The target is an Enterococcus PTS EIIA type-4 domain-containing protein: MEKEPWIIVVTHGFFGKELLNSAKMILGEIKNAYGFALEHSMSPEELYASIAEEVKDAPEKSVIFVDLFGGTPSNVALKLSKERNFQLISGVSLPMLIEFEMSRLQKDHSYAVEKCMDAAKSGVRDVVQEFENKEK

The starting binder is a nanobody, numbered sequentially along its chain: QVQLQESGGGLVQPGGSLRLSCAASGSTLSDKWNGWYRQAPGKQRELVAAIFTDGSTKYADSVKGRFTISRDNAKNTVYLQMNSLKPEDTAVYYCTALDRSRMIFYWGQGTQVTVSS

Predicted starting complex, target first:
């Protein structure tokens, strides 16, 4: 039996935990989804340890979403992804989380990063311009 | 605008069957991910069944073998056939459609299903 890959969100501060809460408001229950906050006084090693313990049972191809490319959450996540064969993407947003929840329900987890990138791009829209175009 | 309208809910005895329908207007369902969610009082909303654009389906473990999702593209309608109903299936059932290429998510208003002995 193939295990469903997990959603793991790691951000500066509590942004990622709240983003998951927002996703649940839209989609209801989201299983195997965890948020981790890099807090002001936390060392990278402390962040790593807290994540590693919580996701010890996460299957390969689970996805770690981080906020910024190259920051402490990203570097800790990269270490975990190499150790556990997880996937890793930065710039986390609601469209990414929605897309991955839908993708992991479909059992084909290939191209998860690519699909999340496409969802992020599609979810960023010039709302005022689209409204103005509809009025023409 | 896009509207999803559920129908077919009601009161049924344990072991009975119901067929829920979700008719769409203002958008075509065949090019979207379609799902049925349910929410019982005091519980979180959960995905029950989904049908993808390629016609593949997925079910929650609690309903596998009892529920079947299907789509009639000519009628622009998604169905949920619910067999061998149990009191635990009592909930408001919501139809959804997600246009993943545009990241636009649509919800119906819900239809009540009550299974009581």
């Amino acid at each position: 039996m193939e295990k469903e890959p997990w959603i793991i969100v790691v951000t500066h501060g509590f942004f990622g935990k709240e983003l998951l809460n927002s996703a649940k408001m839209i989609l209801g229950e989201i299983k195997n989804a965890y948020g981790f906050a890099l807090e002001h006084s936390m060392s990278p090693e402390e962040l790593y340890a807290s994540i590693a313990e919580e996701v010890k049972d996460a299957p390969e191809k689970s996805v770690i979403f981080v906020d910024l490319f190259g920051g402490t959450p990203s570097n800790v996540a990269l270490k975990l992804s190499k150790e556990r064969n997880f996937q890793l993407i930065s710039g986390v947003s609601l469209p990414m989380l929605i897309e991955f929840e839908m993708s992991r329900l479909q059992k084909d987890h290939s191209y998860a990063v690519e699909k999340c990138m496409d969802a992020a791009k599609s979810g960023v829209r010039d709302v005022v311009q689209e409204f103005e175009n509809k009025e023409k | 605008q896009v509207q999803l309208q559920e129908s077919g809910g009601g009161l049924v005895q344990p072991g009975g069957s119901l067929r829920l329908s979700c008719a769409a207007s203002g958008s075509t369902l065949s090019d979207k991910w379609n799902g049925w969610y349910r929410q019982a009082p005091g519980k979180q909303r959960e995905l029950v069944a989904a049908i993808f654009t390629d016609g593949s389906t997925k079910y929650a473990d609690s309903v596998k073998g009892r529920f079947t999702i299907s789509r009639d593209n000519a009628k622009n309608t998604v169905y949920l056939q619910m067999n061998s109903l149990k009191p635990e299936d009592t909930a408001v059932y919501y139809c959804t459609a997600l246009d993943r290429s545009r990241m636009i998510f649509y919800w119906g208003q819900g239809t009540q299903v009550t299974v009581s002995s």

Nothing here is measured in a lab: every structure and outcome is a computed prediction.

## Trial 1: positions 52 and 98

The binder takes tryptophan in place of Phe52, which touches target Leu105 and Gln106, and glycine in place of Leu98, which touches target Met102. The pair is predicted to destabilize the complex, so the starting design remains the parent. No reliable binding arrangement emerges to explain why.

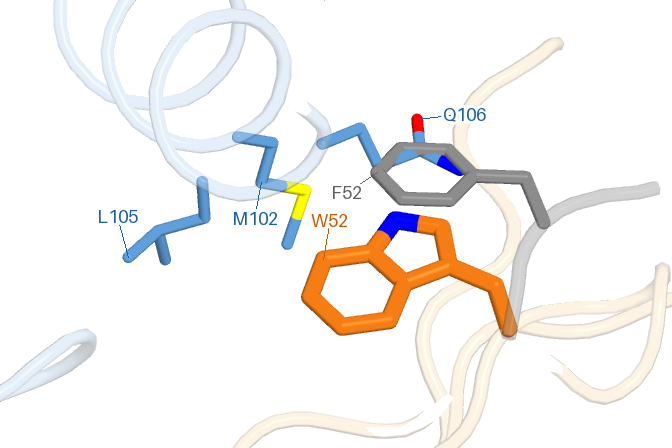
Tryptophan (orange) in place of binder Phe52 (gray), with target Met102, Leu105 and Gln106 (blue). Here and below, any dashes link polar atoms that lie close in one sampled model; the text follows the consensus of the predictions, so the two can differ.

## Trial 2: positions 102 and 103

Histidine goes in place of binder Arg102, near the like-charged target Arg125, and asparagine in place of Met103, which rests against target Pro95, Ala119 and Gly123. Strong destabilization is predicted, and the parent stays. The binder's placement is uncertain, but polar asparagine may suit methionine's largely nonpolar patch poorly.

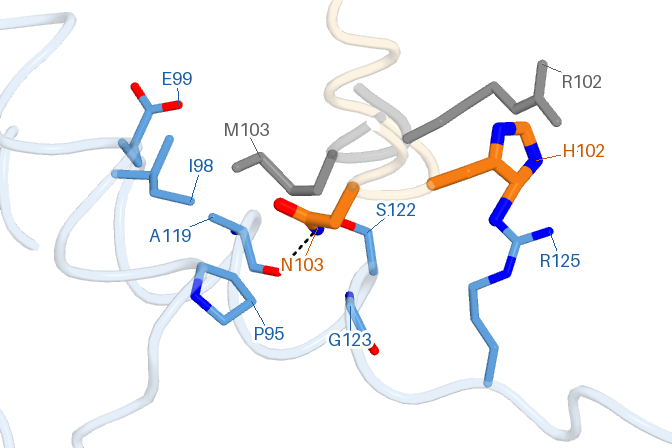
Binder His102 and Asn103 substitutions, with target Pro95, Ala119, Gly123 and Arg125.

## Trial 3: positions 52 and 98

This trial puts leucine in place of binder Phe52, beside target Leu105 and Gln106, and phenylalanine in place of binder Leu98, beside target Met102. Together they are predicted to stabilize the complex, and both carry forward.

Leu52 keeps the old contacts, while Phe98 reaches target Ile98 as well as Met102. Hydrogen bonds appear from binder Lys58 to the target backbone at Leu27 and Glu29, and from binder Arg102's backbone to target Arg125. Redistributing hydrophobic bulk may seat the binder better, though neither substitution is tested alone.

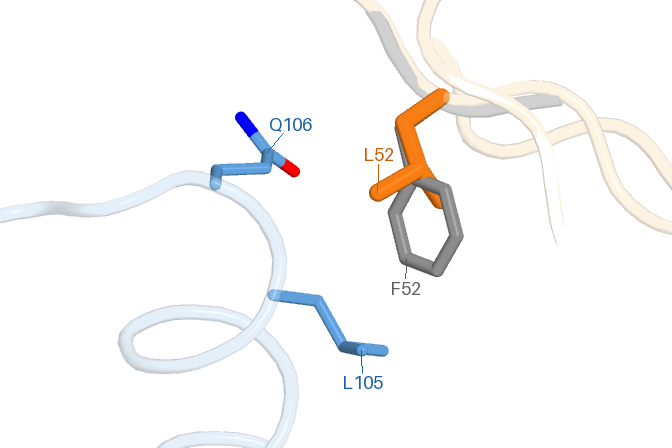
Leucine in place of Phe52, the old binder overlaid on the new pose, with target Leu105 and Gln106.

## Trial 4: positions 102 and 104

Tryptophan goes in place of both binder Arg102 and Ile104, each in contact with target Arg125. The predicted complex is less stable, and neither is kept. The binder shifts: Trp102 meets target Lys134, Trp104 finds no lasting partner, and some hydrogen bonds break, although binder Ser101 gains one. The large rings may not fit the parent's arrangement.

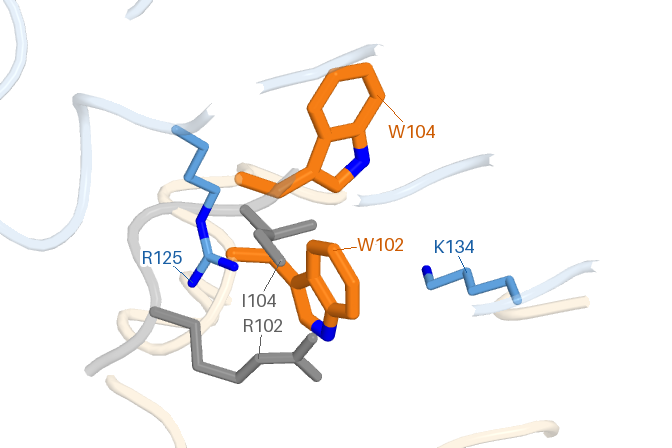
Binder Trp102 and Trp104 substitutions, with target Arg125 and Lys134.

## Trial 5: positions 100 and 103

The binder receives tyrosine in place of Arg100, which salt-bridges target Glu99, and leucine in place of Met103, which lies against target Pro95, Ile98, Ala119, Ser122 and Gly123. This is predicted to destabilize the complex greatly and is dropped. Without a dependable structure, the lost charge and leucine's branched shape are only possible causes.

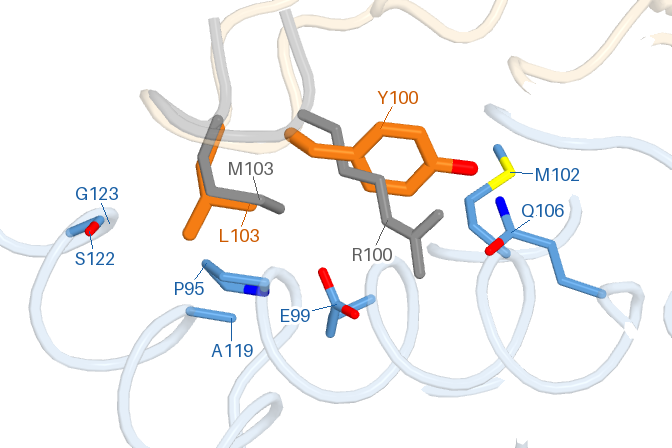
Binder Tyr100 and Leu103 substitutions, with target Pro95, Glu99 and Ala119.

## Trial 6: positions 98 and 104

Glutamate goes in place of binder Phe98, which contacts target Ile98 and Met102, and valine in place of binder Ile104, which contacts target Arg125. Predicted stability falls, so the parent stands. Glu98 sits near target Glu99, and Val104 makes no consistent contact. Charge repulsion and lost packing probably contribute.

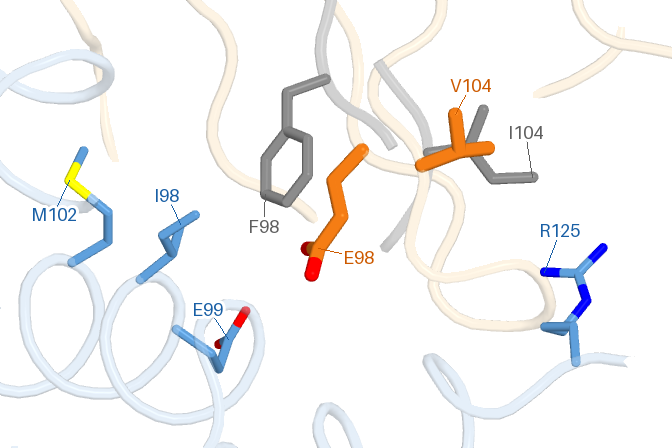
Binder Glu98 and Val104 substitutions, with target Ile98, Glu99, Met102 and Arg125.

## Trial 7: positions 53 and 56

In the binder's CDR2 loop, isoleucine goes in place of Thr53, which hydrogen-bonds to target Gln106, and threonine in place of Ser56, which grazes target Leu105. The pair is predicted to stabilize the complex and joins the parent.

Both new residues only brush the target, but neighbouring binder Asp54 gains a hydrogen bond to target Lys107's backbone. The benefit may be indirect, through the loop's shape.

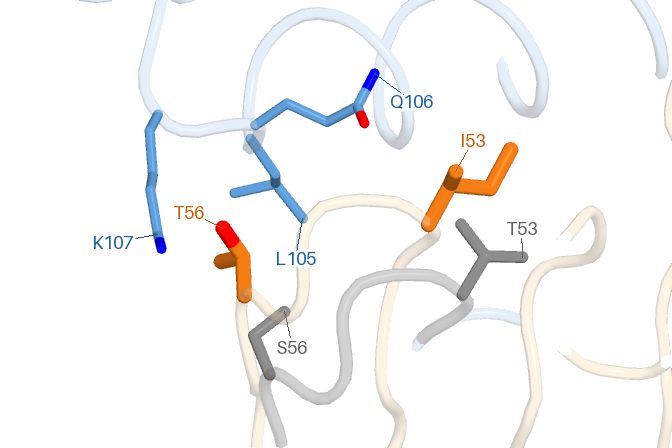
Binder Ile53 and Thr56 substitutions, with target Leu105, Gln106 and Lys107.

## Trial 8: positions 33 and 54

The binder takes tyrosine in place of Trp33, which covers target Glu99 and Met102, and asparagine in place of Asp54, which meets target Gln106 and Lys107. Destabilization is predicted, leaving the parent unchanged. Tyr33 trades target Glu99 for Leu27, Asn54 lacks the bond to target Lys107, and binder Lys58 loses its salt bridge with target Glu101. These polar losses may outweigh the new packing.

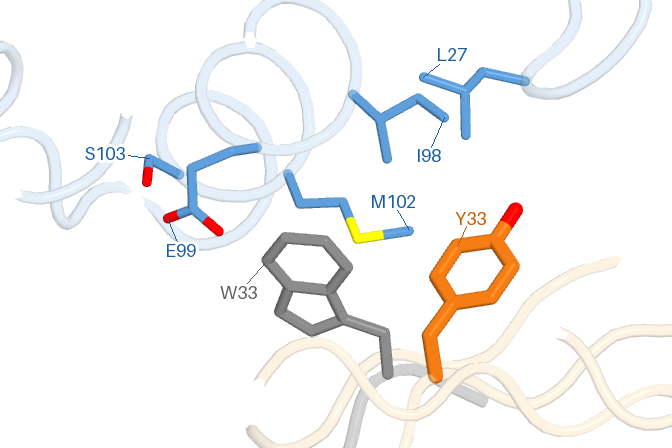
Tyrosine in place of binder Trp33, with target Leu27, Glu99 and Met102.

## Trial 9: positions 52 and 98

Phenylalanine returns in place of binder Leu52, which touches target Met102, Leu105 and Gln106, and leucine in place of binder Phe98, which touches target Ile98. The reversal is predicted to destabilize the complex sharply and is discarded. Phe52 misses target Gln106, Leu98 only skims the surface, and binder Asp54 loses its bond to target Lys107. Looser seating is a plausible cause.

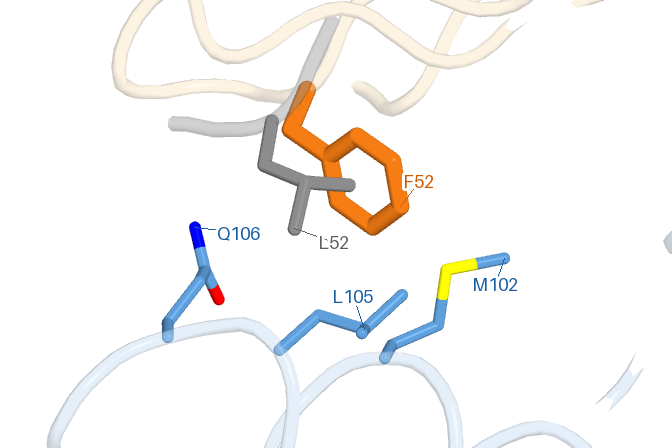
Phenylalanine in place of binder Leu52, with target Met102, Leu105 and Gln106.

## Trial 10: positions 98 and 105

Isoleucine goes in place of binder Phe98, against target Ile98, and valine in place of binder Phe105, against target Ile26. The modelled complex is far less stable, so the parent stays. The new isoleucine meets target Met102 instead, while Val105 has no stable partner. The smaller side chains probably lack the rings' reach.

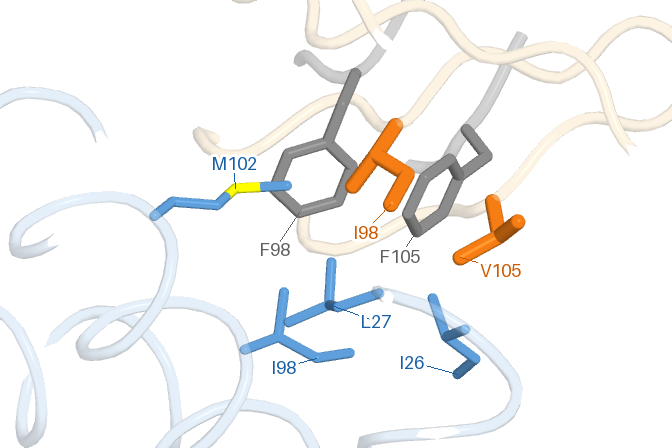
Binder Ile98 and Val105 substitutions, with target Ile26, Ile98 and Met102.

## Trial 11: positions 98 and 101

The binder gets threonine in place of both Phe98, which contacts target Ile98, and Ser101, whose backbone hydrogen-bonds to target Ser122. A large predicted destabilization rules the pair out. Thr101 preserves the backbone bond, whereas Thr98 makes no persistent contact, suggesting that the missing ring is the main cost.

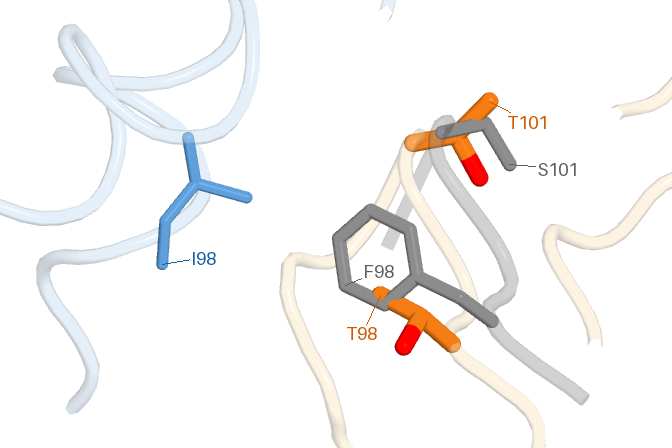
Binder Thr98 and Thr101 substitutions, with target Ile98.

## Trial 12: positions 52 and 56

Proline goes in place of binder Leu52, against target Met102, Leu105 and Gln106, and arginine in place of binder Thr56, which brushes target Leu105 through Lys107. These are predicted to destabilize the complex severely, and neither is retained. Arg56 gains a salt bridge with target Glu4 and a backbone bond with target Leu105, but Pro52 loses target Met102. The contacts hardly explain so large a loss; proline may strain the loop.

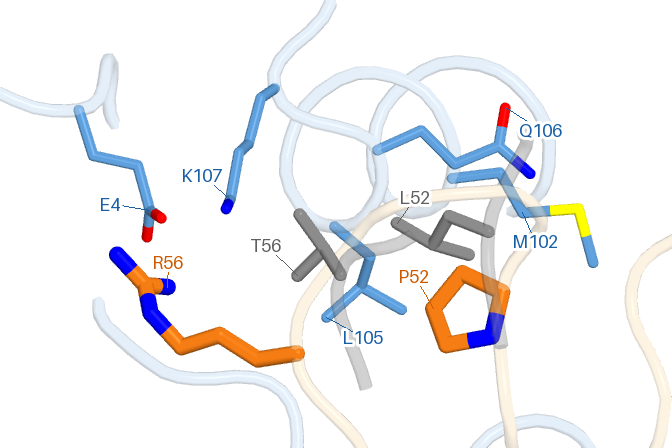
Binder Pro52 and Arg56 substitutions, with target Glu4, Met102 and Leu105.

## Trial 13: positions 104 and 105

The binder takes leucine in place of Ile104, beside target Arg125, and tyrosine in place of Phe105, beside target Ile26. Computed stability drops steeply, and the parent remains. Leu104 loses steady contact, while Tyr105 still meets target Ile26. Altered branching or a poorly accommodated hydroxyl may matter, but the size of the effect is unexplained.

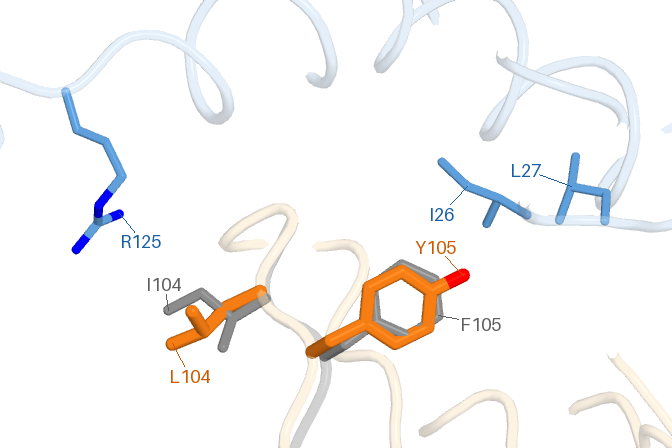
Binder Leu104 and Tyr105 substitutions, with target Ile26, Leu27 and Arg125.

## Trial 14: positions 58 and 103

Phenylalanine goes in place of both binder Lys58, which bonds to target Leu27, Glu29 and Glu101, and binder Met103, on the patch around target Pro95. The pair is predicted to destabilize the complex heavily and is set aside. No trustworthy placement results. A ring cannot make lysine's polar bonds and may crowd methionine's site.

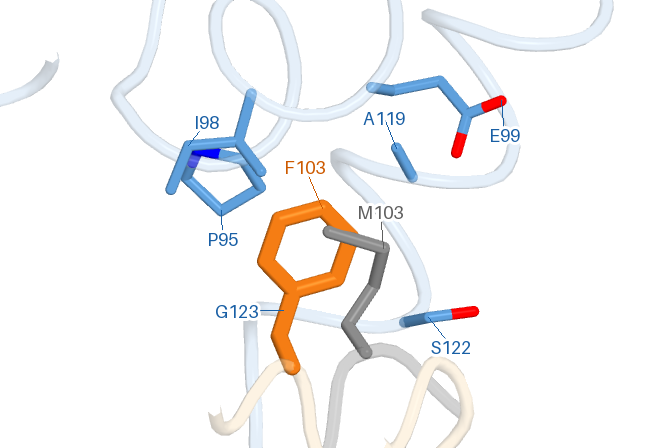
Phenylalanine in place of binder Met103, with target Pro95, Ile98 and Ala119.

## Trial 15: positions 33 and 102

Methionine goes in place of binder Trp33, against target Glu99 and Met102, and aspartate in place of binder Arg102, near target Arg125. Major destabilization is predicted, so the parent holds. Met33 retains only target Met102, and Asp102 merely grazes target Ser122 and Arg125. With no salt bridge formed, the charge reversal may offer little to offset the lost ring.

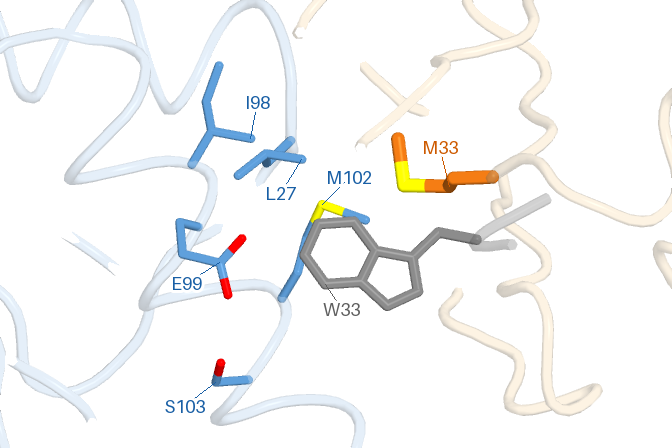
Methionine in place of binder Trp33, with target Glu99 and Met102.

## Final design

The best design is the one from trial 7, carrying Leu52, Ile53, Thr56 and Phe98: QVQLQESGGGLVQPGGSLRLSCAASGSTLSDKWNGWYRQAPGKQRELVAAILIDGTTKYADSVKGRFTISRDNAKNTVYLQMNSLKPEDTAVYYCTAFDRSRMIFYWGQGTQVTVSS

Its complex is predicted to be far more stable than the starting one, with moderate confidence in the interface.

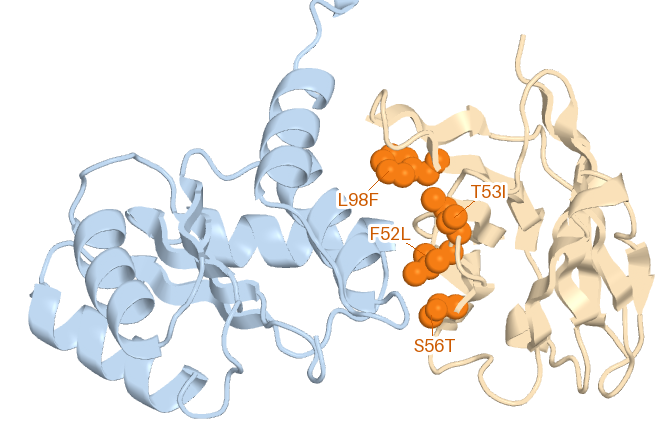
The final complex, target pale blue and binder pale orange, with substituted side chains as orange spheres.

## What the target wants

Because substitutions come in pairs, preferences at single positions are inferences. The predictions favor hydrophobic side chains fitted to the target's helices: binder Phe98 on target Ile98, Leu52 on target Met102 and Leu105, broad Trp33 over target Glu99 and Met102, flexible Met103 near target Pro95 and Ala119, and Phe105 on target Ile26. Binder Ile104 adds packing against target Arg125.

Around this core they favor charged partners: binder Lys58 for target Glu101, Arg100 for target Glu99, and Asp54 for the backbone of target Lys107, perhaps supported by binder Ile53 and Thr56.

On the binder, the predictions argue against smaller or polar residues at 98, rings at 52, paired tryptophans at 102 and 104, and replacing Trp33, Met103 or Phe105, even with chemically similar residues.